Supplementary note: sequential substitutions in a designed minibinder against an HD/PDEase domain-containing protein

The target is an HD/PDEase domain-containing protein from Bacteria candidate phyla.

Target sequence: MVDKIEEHCYNEKPLILHSLRVGFKLMELKQEKDVVIAGFLHDLLEDTNCNPEEIEKEFGEKVARLVLACTFDENIKDYKERWRKLVFNIKQAGYDAIIIKLTDQIANLPYYMLISNKQKKQEVMWKHKFFIDECQNDLKELQIFKDYKEMVDENYGK

Starting binder sequence: MAKKILKALFKSTPNEKLAEQLLDIVENVDGNKEDLFKAYEEVISDESLSDKEKALITEYYDGIIEFIERFEKYE

All structures here are computed models, and whether a change helps or harms binding is likewise a computational prediction that no measurement has confirmed.

Checked I5M, F10Y, L56T and F67S together in silico; the candidate looks like a severe binder downgrade. In the parent sequence, here the starting one, I5 and F10 lie on the first helix, where I5 packs against target I37 and F40 and F10 against target I16. F67, on the fourth helix, covers target L20, F24 and F40, while L56 on the same helix has no steady contact. The model does not settle on a reliable placement for the variant, so its new contacts cannot be read. F67S puts a small polar side chain where an aromatic one met hydrophobic residues, which may contribute, but the four substitutions are not separated. None is carried forward.

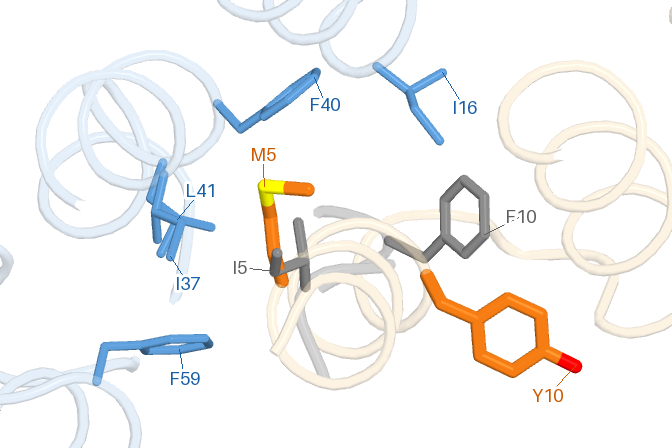
Close-up of I5M and F10Y, with the old side chains in gray, the new ones in orange, and target residues I16, I37, F40, L41 and F59 in blue. Dashes in these pictures mark polar contacts in a single prediction; the text goes by what most predictions agree on, which may be fewer bonds.

After I5T, K11F, E66Q and F67Y, the binder likely binds far more loosely. T5 leaves target I37 and sits against F40 and L41 instead. The other three new side chains keep their partners: F11 stays on target T48, Q66 on F24, and Y67 on L20, F24 and F40. Elsewhere, A8 loses target L44 and S12 loses D47, although F71 gains V36 and F40. Threonine is more polar than isoleucine and so probably suits this hydrophobic patch less well, yet the size of the predicted loss cannot be assigned to any one of the four. The parent sequence is unchanged.

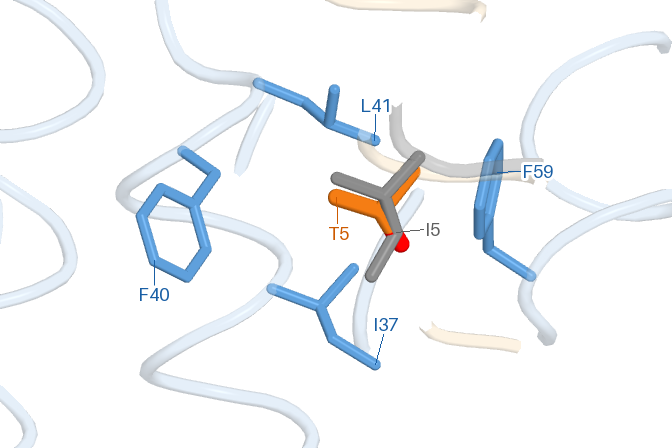
Close-up of I5T, with target residues I37, F40, L41 and F59 drawn.

Now, when it comes to I5V with E75S, binding to the target is predicted to stay about where it was. V5 holds on to target I37 and F40 and adds F59. E75, at the loop that ends the chain, has only a marginal contact with target K33, and S75 has no steady one. Nearby, A8 trades target L44 for L41, and L9 gives up L41. Valine is slightly smaller than isoleucine but equally nonpolar, which plausibly explains why the exchange is tolerated. With no predicted gain, the pair is not adopted.

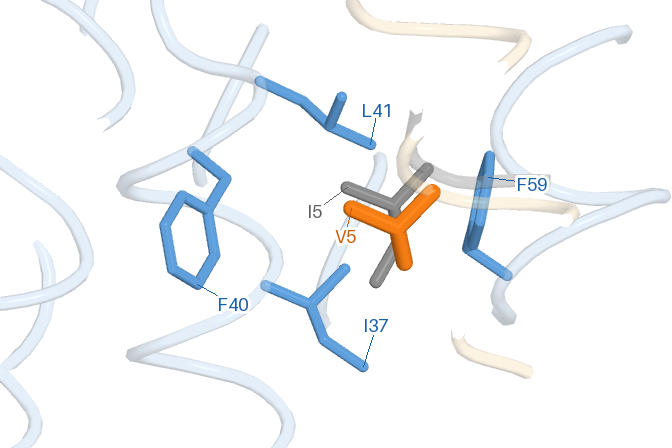
Close-up of I5V, with target residues I37, F40, L41 and F59 drawn.

Owing to K4I, S12R, R70W and F71L, the complex is predicted to weaken greatly. In the parent sequence, K4 forms a salt bridge with target E58 and rests on F59, and S12 touches D47, both from the first helix. On the fourth helix, R70 forms a salt bridge with target E28 and packs on F24, while F71 meets M27, K33 and I37. No trustworthy arrangement emerges for the variant. K4I and R70W each remove a positive charge that faces a target acid, a likely handicap, though the blame cannot be divided among the four. The parent sequence stands.

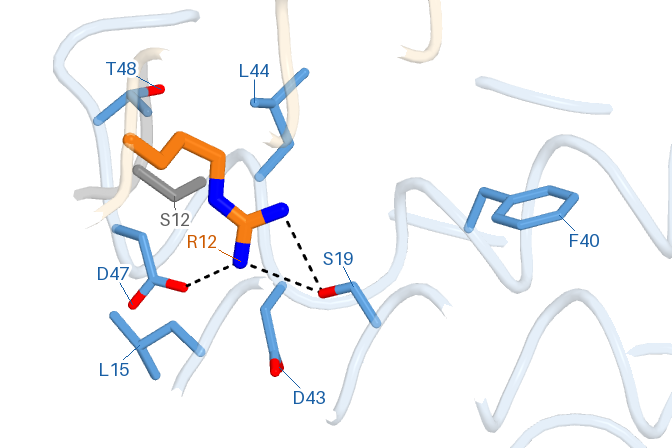
Close-up of S12R, with target residues L15, S19, F40, D43, L44, D47 and T48 drawn.

Binding to the target is what is examined for the L9D, F67L variant, and the result is a large predicted loss relative to the parent sequence. L9 packs on target L20 and L41 from the first helix, and F67 reaches L20, F24 and F40 from the fourth, so both substitutions fall around the same hydrophobic region. The modelled pose is too uncertain to show what D9 and L67 do. A negatively charged aspartate is expected to be a poor match for leucine neighbors, but F67L changes at the same time and its share is unknown. Neither substitution is kept.

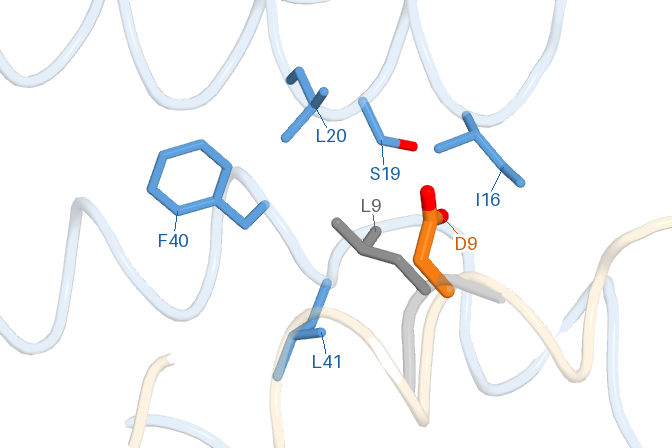
Close-up of L9D, the variant laid onto the earlier design's pose, with target residues I16, S19, L20, F40 and L41 drawn.

Checked K11P, S12L, R70M and Y74E in silico; the combination looks like a major binder downgrade. P11 remains on target T48, and L12 makes more contacts than the serine did, exchanging D47 for L15, D43, L44 and T48. The fourth helix fares differently. M70 no longer touches target F24 or pairs with E28, and packs on M27 instead. Y74 had covered M27, K33 and V36 and hydrogen-bonded to the backbone of Q31; E74 has no steady contact. Losing that large aromatic side chain is a plausible contributor, and the added contacts at L12 evidently do not compensate. The four effects remain entangled, and the parent sequence is retained.

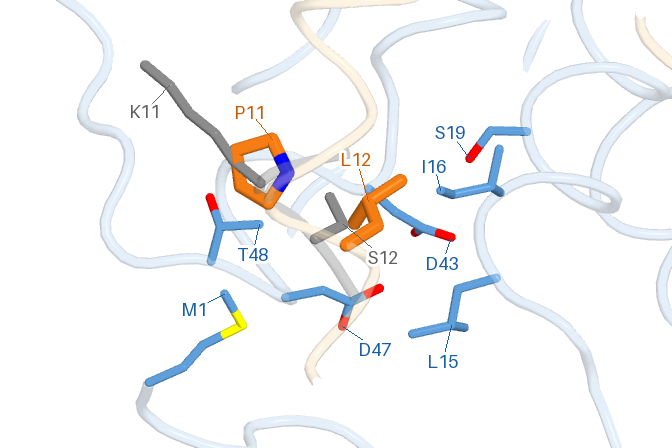
Close-up of S12L and K11P, with target residues M1, L15, I16, S19, D43, D47 and T48 drawn.

After E66D and Y74I, the binder likely binds much more loosely. D66 keeps the contact with target F24 that E66 makes. I74 keeps only M27, giving up K33, V36 and the hydrogen bond to the Q31 backbone, and the neighboring F71 also lets go of target K33 and I37. Isoleucine is hydrophobic but has no aromatic ring and covers less surface than tyrosine, which probably matters at this end of the fourth helix. E66D was not tested apart from it, so the inference stays tentative. The two are not carried forward.

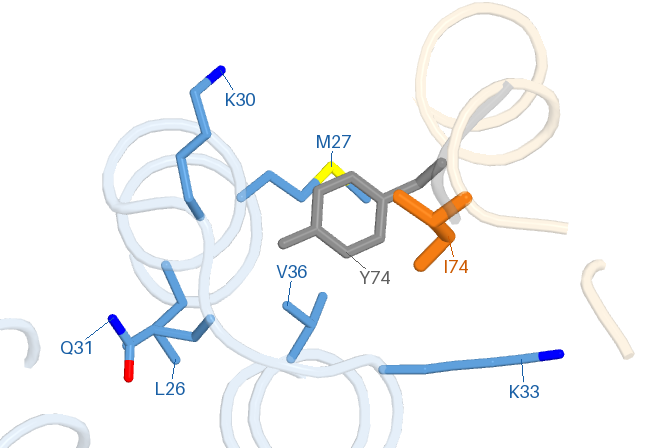
Close-up of Y74I, with target residues L26, M27, K30, Q31, K33 and V36 drawn.

Now, when it comes to I5W, K11N, Y60F and F71R, binding to the target is predicted to get far worse. The parent side chains are spread over both contacting helices: I5 on target I37 and F40, K11 on T48, Y60 on I16 and L17, and F71 on M27, K33 and I37. Their replacements cannot be located with confidence. F71R would bring a positive charge toward target K33, also positive, so repulsion is one possible reason. The candidate does not show how much each of the other three contributes. The parent sequence remains the starting one.

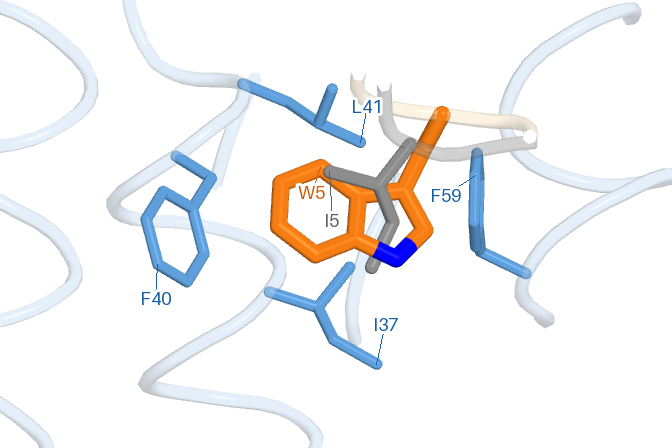
Close-up of I5W, with target residues I37, F40, L41 and F59 drawn.

Owing to L22M and L56D, the complex is predicted to strengthen. The contacts offer little to account for this. L22, on the second helix, only grazes target I16, and M22 has no steady contact; position 56, on the fourth helix, has none before or after. The one other recorded change is a loss, as S12 no longer packs on target D47. The cause is therefore left open, as is the question of which substitution matters. Both are carried forward, and the parent sequence now contains M22 and D56.

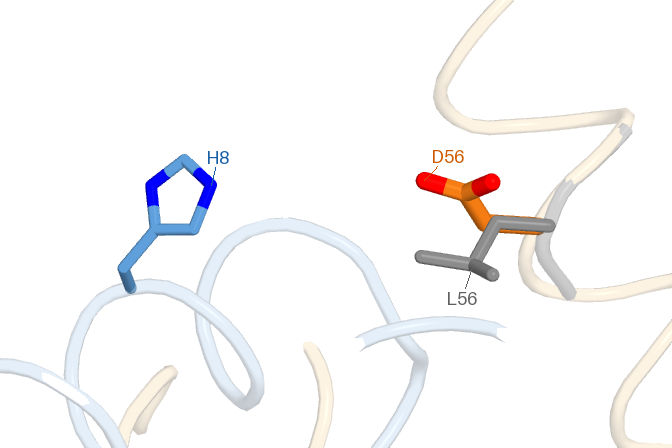
Close-up of L56D, with target residue H8 drawn.

Binding to the target is what is examined for the L9F, F67M variant, and the result is a predicted loss relative to the parent sequence. L9 packs on target L41 in this parent; F9 turns to L15, I16 and S19 instead. M67 retains all three partners of F67, namely L20, F24 and F40, and F71 gains F40. Contact lists alone would not suggest a loss. Phenylalanine is bulkier than leucine, and the relocated contacts hint that it does not fit in the same place, but the methionine could also be responsible. Neither is adopted.

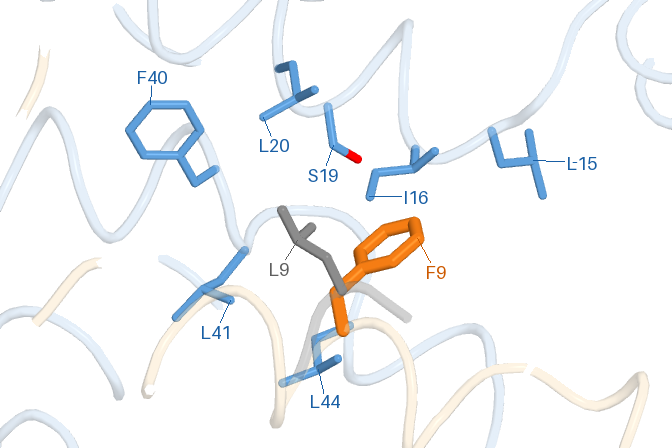
Close-up of L9F, with target residues L15, I16, S19, L20, F40, L41 and L44 drawn.

Checked A19R, D56L, F71W and Y74F in silico; the set looks like a binder upgrade. R19, on the second helix, has no steady target contact, and neither had the alanine. L56 restores the starting residue and now packs on target Y10 and P14. W71 keeps the partners of F71, which are M27, K33 and I37. F74 keeps M27, K33 and V36 but gives up the tyrosine's hydrogen bond to the Q31 backbone. On the first helix, A8 moves from target L44 to L41 and F59, and L9 from L41 to I16. Tryptophan offers a larger aromatic surface to the same residues, a reasonable but unisolated explanation. All four substitutions join M22 in the new parent sequence.

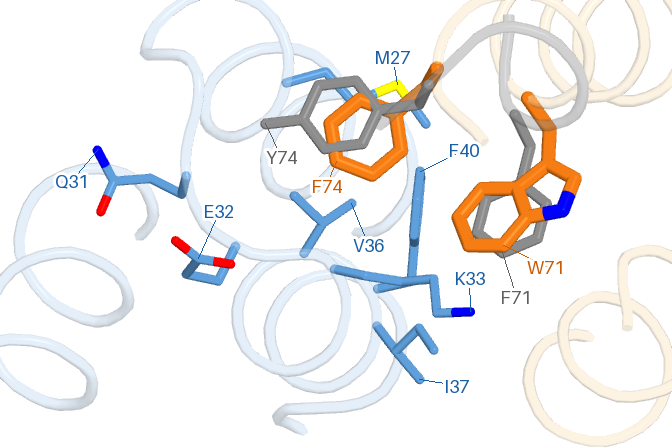
Close-up of Y74F and F71W, with target residues M27, Q31, E32, K33, V36, I37 and F40 drawn.

After E66F and W71L, the binder likely binds far more loosely. F66 still packs on target F24, as E66 does. L71, in contrast, merely grazes M27 and loses K33 and I37 altogether. On the first helix, L9 swaps target L20 for L41, and A8 lets go of L41. Leucine is much smaller than tryptophan and has no aromatic ring, so the lost coverage at position 71 is a likely contributor. E66F comes with it, however, and may carry a cost that its preserved contact does not reveal. The parent sequence keeps E66 and W71.

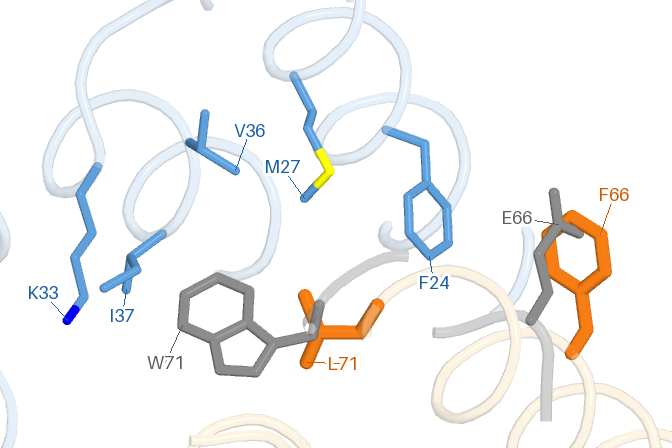
Close-up of W71L and E66F, with target residues F24, M27, K33, V36 and I37 drawn.

Now, when it comes to F10N, E53H, F67Y and R70K, binding to the target is predicted to get worse. N10 has only a marginal contact with target I16, where F10 packs firmly. H53 loses the contact with Y10 made by E53 on the fourth helix. Y67 keeps L20, F24 and F40. K70 stays on F24 but loses M27 and the salt bridge with E28. On the first helix, L9 exchanges I16 and L20 for S19 and L41. Swapping an aromatic residue for polar asparagine beside an isoleucine probably does not help, though this is one of four simultaneous changes. None is retained.

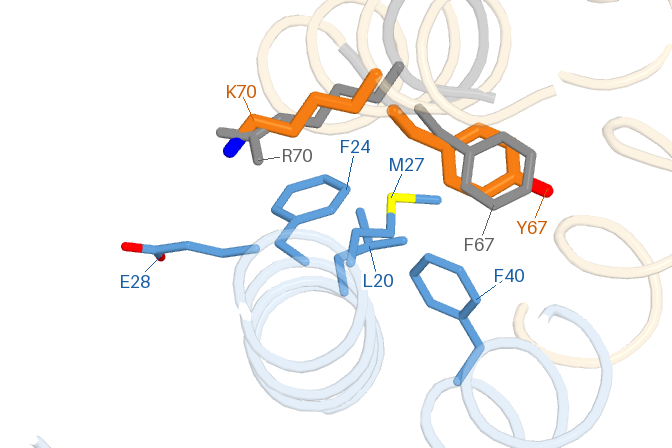
Close-up of F67Y and R70K, with target residues L20, F24, M27, E28 and F40 drawn.

Owing to N15D and L18I, the complex is predicted to stay about as it was. N15, in the loop after the first helix, and L18, at the start of the second, both pack on target Y10 in the parent sequence; D15 and I18 have no steady contact. M1 gains target I37, and R70 loses M27 while the rest of its interactions persist. The near-parity suggests that these two contacts with Y10 contribute little, since both disappear without a clear predicted penalty. The parent sequence is not altered.

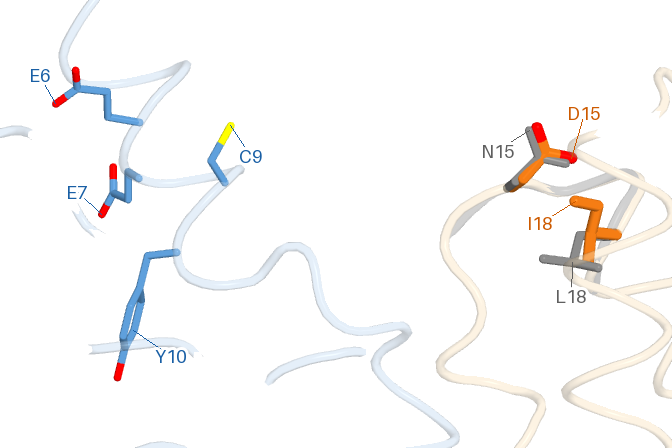
Close-up of N15D and L18I, with target residues E6, E7, C9 and Y10 drawn.

Binding to the target is what is examined for the M1A, L9I variant, and the result is predicted to be near parity with the parent sequence. M1, in the loop at the start of the chain, packs on target F59, a contact that A1 does not keep. I9 still packs on I16 and exchanges L20 for F40, while P14 gains L15. Isoleucine and leucine are similar in size and equally nonpolar, so it is unsurprising that the first helix accepts either at position 9. The substitutions are not carried forward.

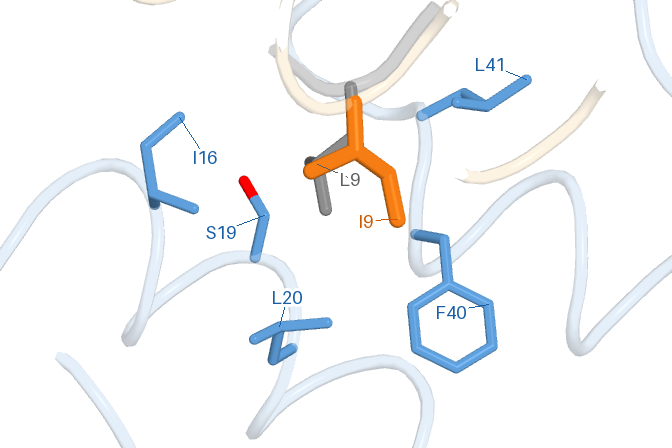
Close-up of L9I, with target residues I16, S19, L20, F40 and L41 drawn.

Checked S12A and P14A in silico; the pair looks close to a wash. S12, near the end of the first helix, packs on target D47. A12 makes only marginal contacts with L15, I16, D47 and T48. P14, in the following loop, has a slight contact with L15 that A14 loses. Little was at stake at either position, and removing the serine's polar group costs nothing evident in the prediction. The parent sequence continues with S12 and P14.

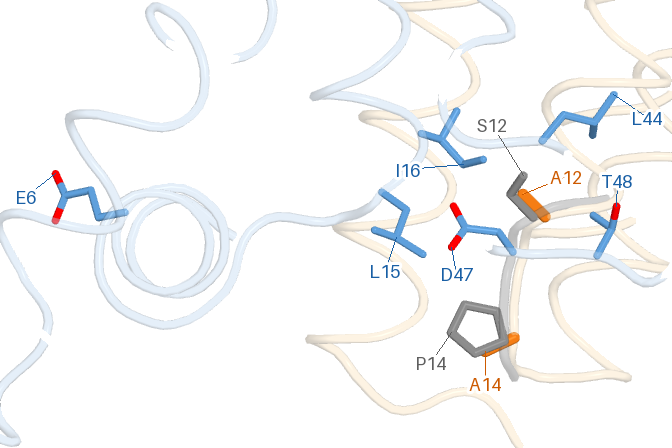
Close-up of S12A and P14A, with target residues E6, L15, I16, L44, D47 and T48 drawn.

After I5V and L18K, the binder likely binds about as before. V5 preserves both contacts of I5, with target I37 and F40. K18 loses the packing of L18 on Y10 and finds no steady replacement, while M1 gains I37. Valine's nonpolar character probably lets it stand in for isoleucine here. The change from leucine to a charged lysine suggests that position 18 is not demanding, at least alongside V5. Neither is adopted.

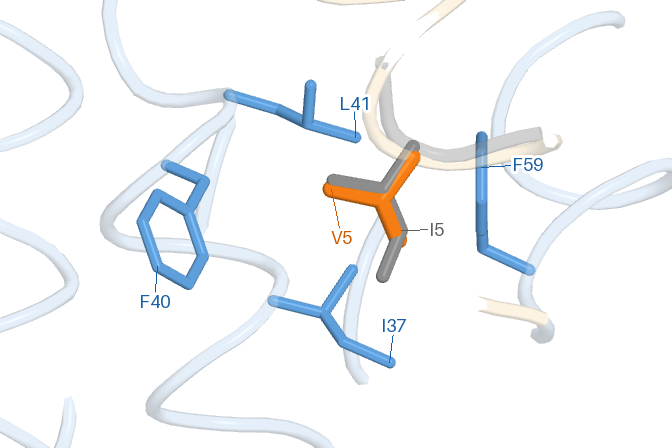
Close-up of I5V, with target residues I37, F40, L41 and F59 drawn.

Now, when it comes to K4F, A8I, L56I and F74E, binding to the target is predicted to get far worse. The modelled pose shifts as well. F4 packs on target E58 and F59, and I8 keeps F59 but trades L41 for L44. I56 loses Y10 and P14, and E74 keeps M27 while losing K33 and V36. I5 moves off I37 and F40 onto F59, and L9 leaves I16. Replacing a hydrophobic aromatic residue with a charged glutamate at position 74 is a plausible cause, but the shifted pose and three companion changes prevent a firm assignment. The parent sequence stays as it is.

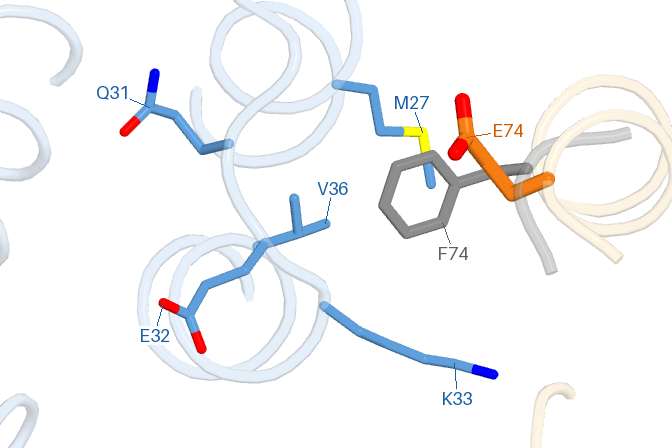
Close-up of F74E, with target residues M27, Q31, E32, K33 and V36 drawn.

Owing to S12G and Y60F, the complex is predicted to stay much as before. G12 makes only marginal contacts with target L15, D47 and T48, in place of the serine's packing on D47. On the fourth helix, F60 keeps I16 and L17 and loses P14. Phenylalanine retains the aromatic ring of tyrosine, which probably accounts for the preserved contacts. The parent sequence is not changed.

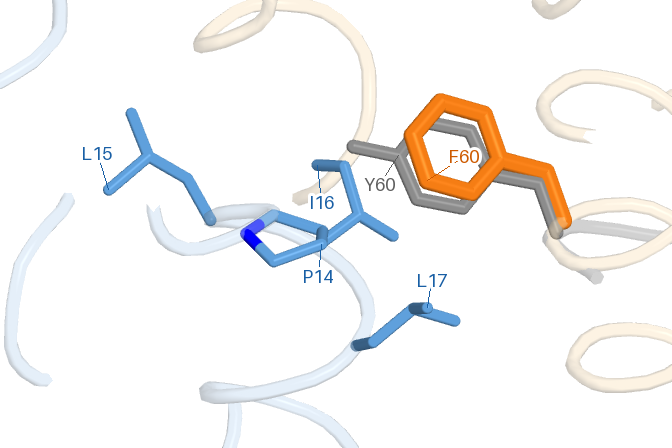
Close-up of Y60F, with target residues P14, L15, I16 and L17 drawn.

The overall best by prediction is therefore the candidate that introduced A19R, D56L, F71W and Y74F on top of L22M. Relative to the starting sequence it carries L22M, A19R, F71W and Y74F, with leucine back at position 56, and it is predicted to bind better than that sequence.

Best predicted binder sequence: MAKKILKALFKSTPNEKLREQMLDIVENVDGNKEDLFKAYEEVISDESLSDKEKALITEYYDGIIEFIERWEKFE

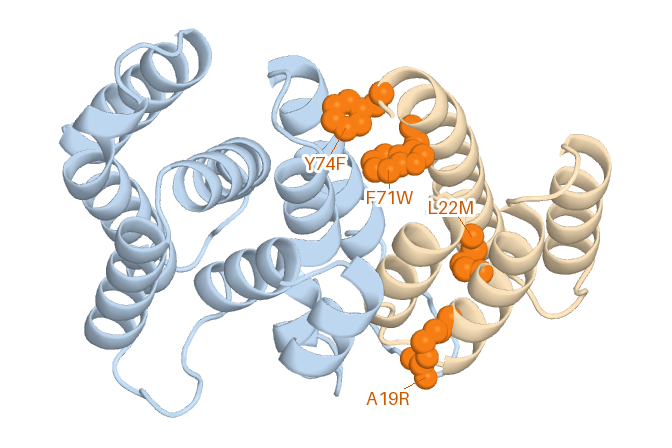
The whole final complex, with the target in pale blue, the binder in pale orange, and the side chains that differ from the start as orange spheres.

Taken together, the predictions favor a binder that lays two helices, its first and fourth, against a largely hydrophobic target surface. The end of the fourth helix is the most consistent part of the picture. Position 71 favors a large aromatic residue over target M27, K33 and I37: tryptophan appears in the best candidate, while leucine and arginine occur only in candidates with large predicted losses. Position 74 also favors an aromatic residue, over M27, K33 and V36. Phenylalanine serves there without tyrosine's hydrogen bond, whereas isoleucine and glutamate accompany large losses. F67, facing L20, F24 and F40, is best left alone, since serine, leucine, tyrosine and methionine all arrive in weaker candidates, though always with other changes. The same caution applies to R70, whose positive charge pairs with target E28, and to F10 beside I16.

On the first helix, positions 5 and 9 call for nonpolar side chains of moderate size. Valine is accepted at 5 and isoleucine at 9, while threonine, methionine and tryptophan at 5, and aspartate and phenylalanine at 9, appear only in losing combinations. Position 60 accepts phenylalanine in place of tyrosine in one near-neutral pair. Several edge positions look permissive: 12 tolerates alanine or glycine, and 1, 14, 15 and 18 each accept a change that gives up a contact. Position 56 stays unresolved, because aspartate and leucine both occur in improved candidates, and the roles of M22 and R19, which make no steady contact, are unexplained. What the predictions advise against is placing charge or small polar groups on the hydrophobic patches, trimming the aromatic residues at 71 and 74, and judging a substitution by its number of contacts alone.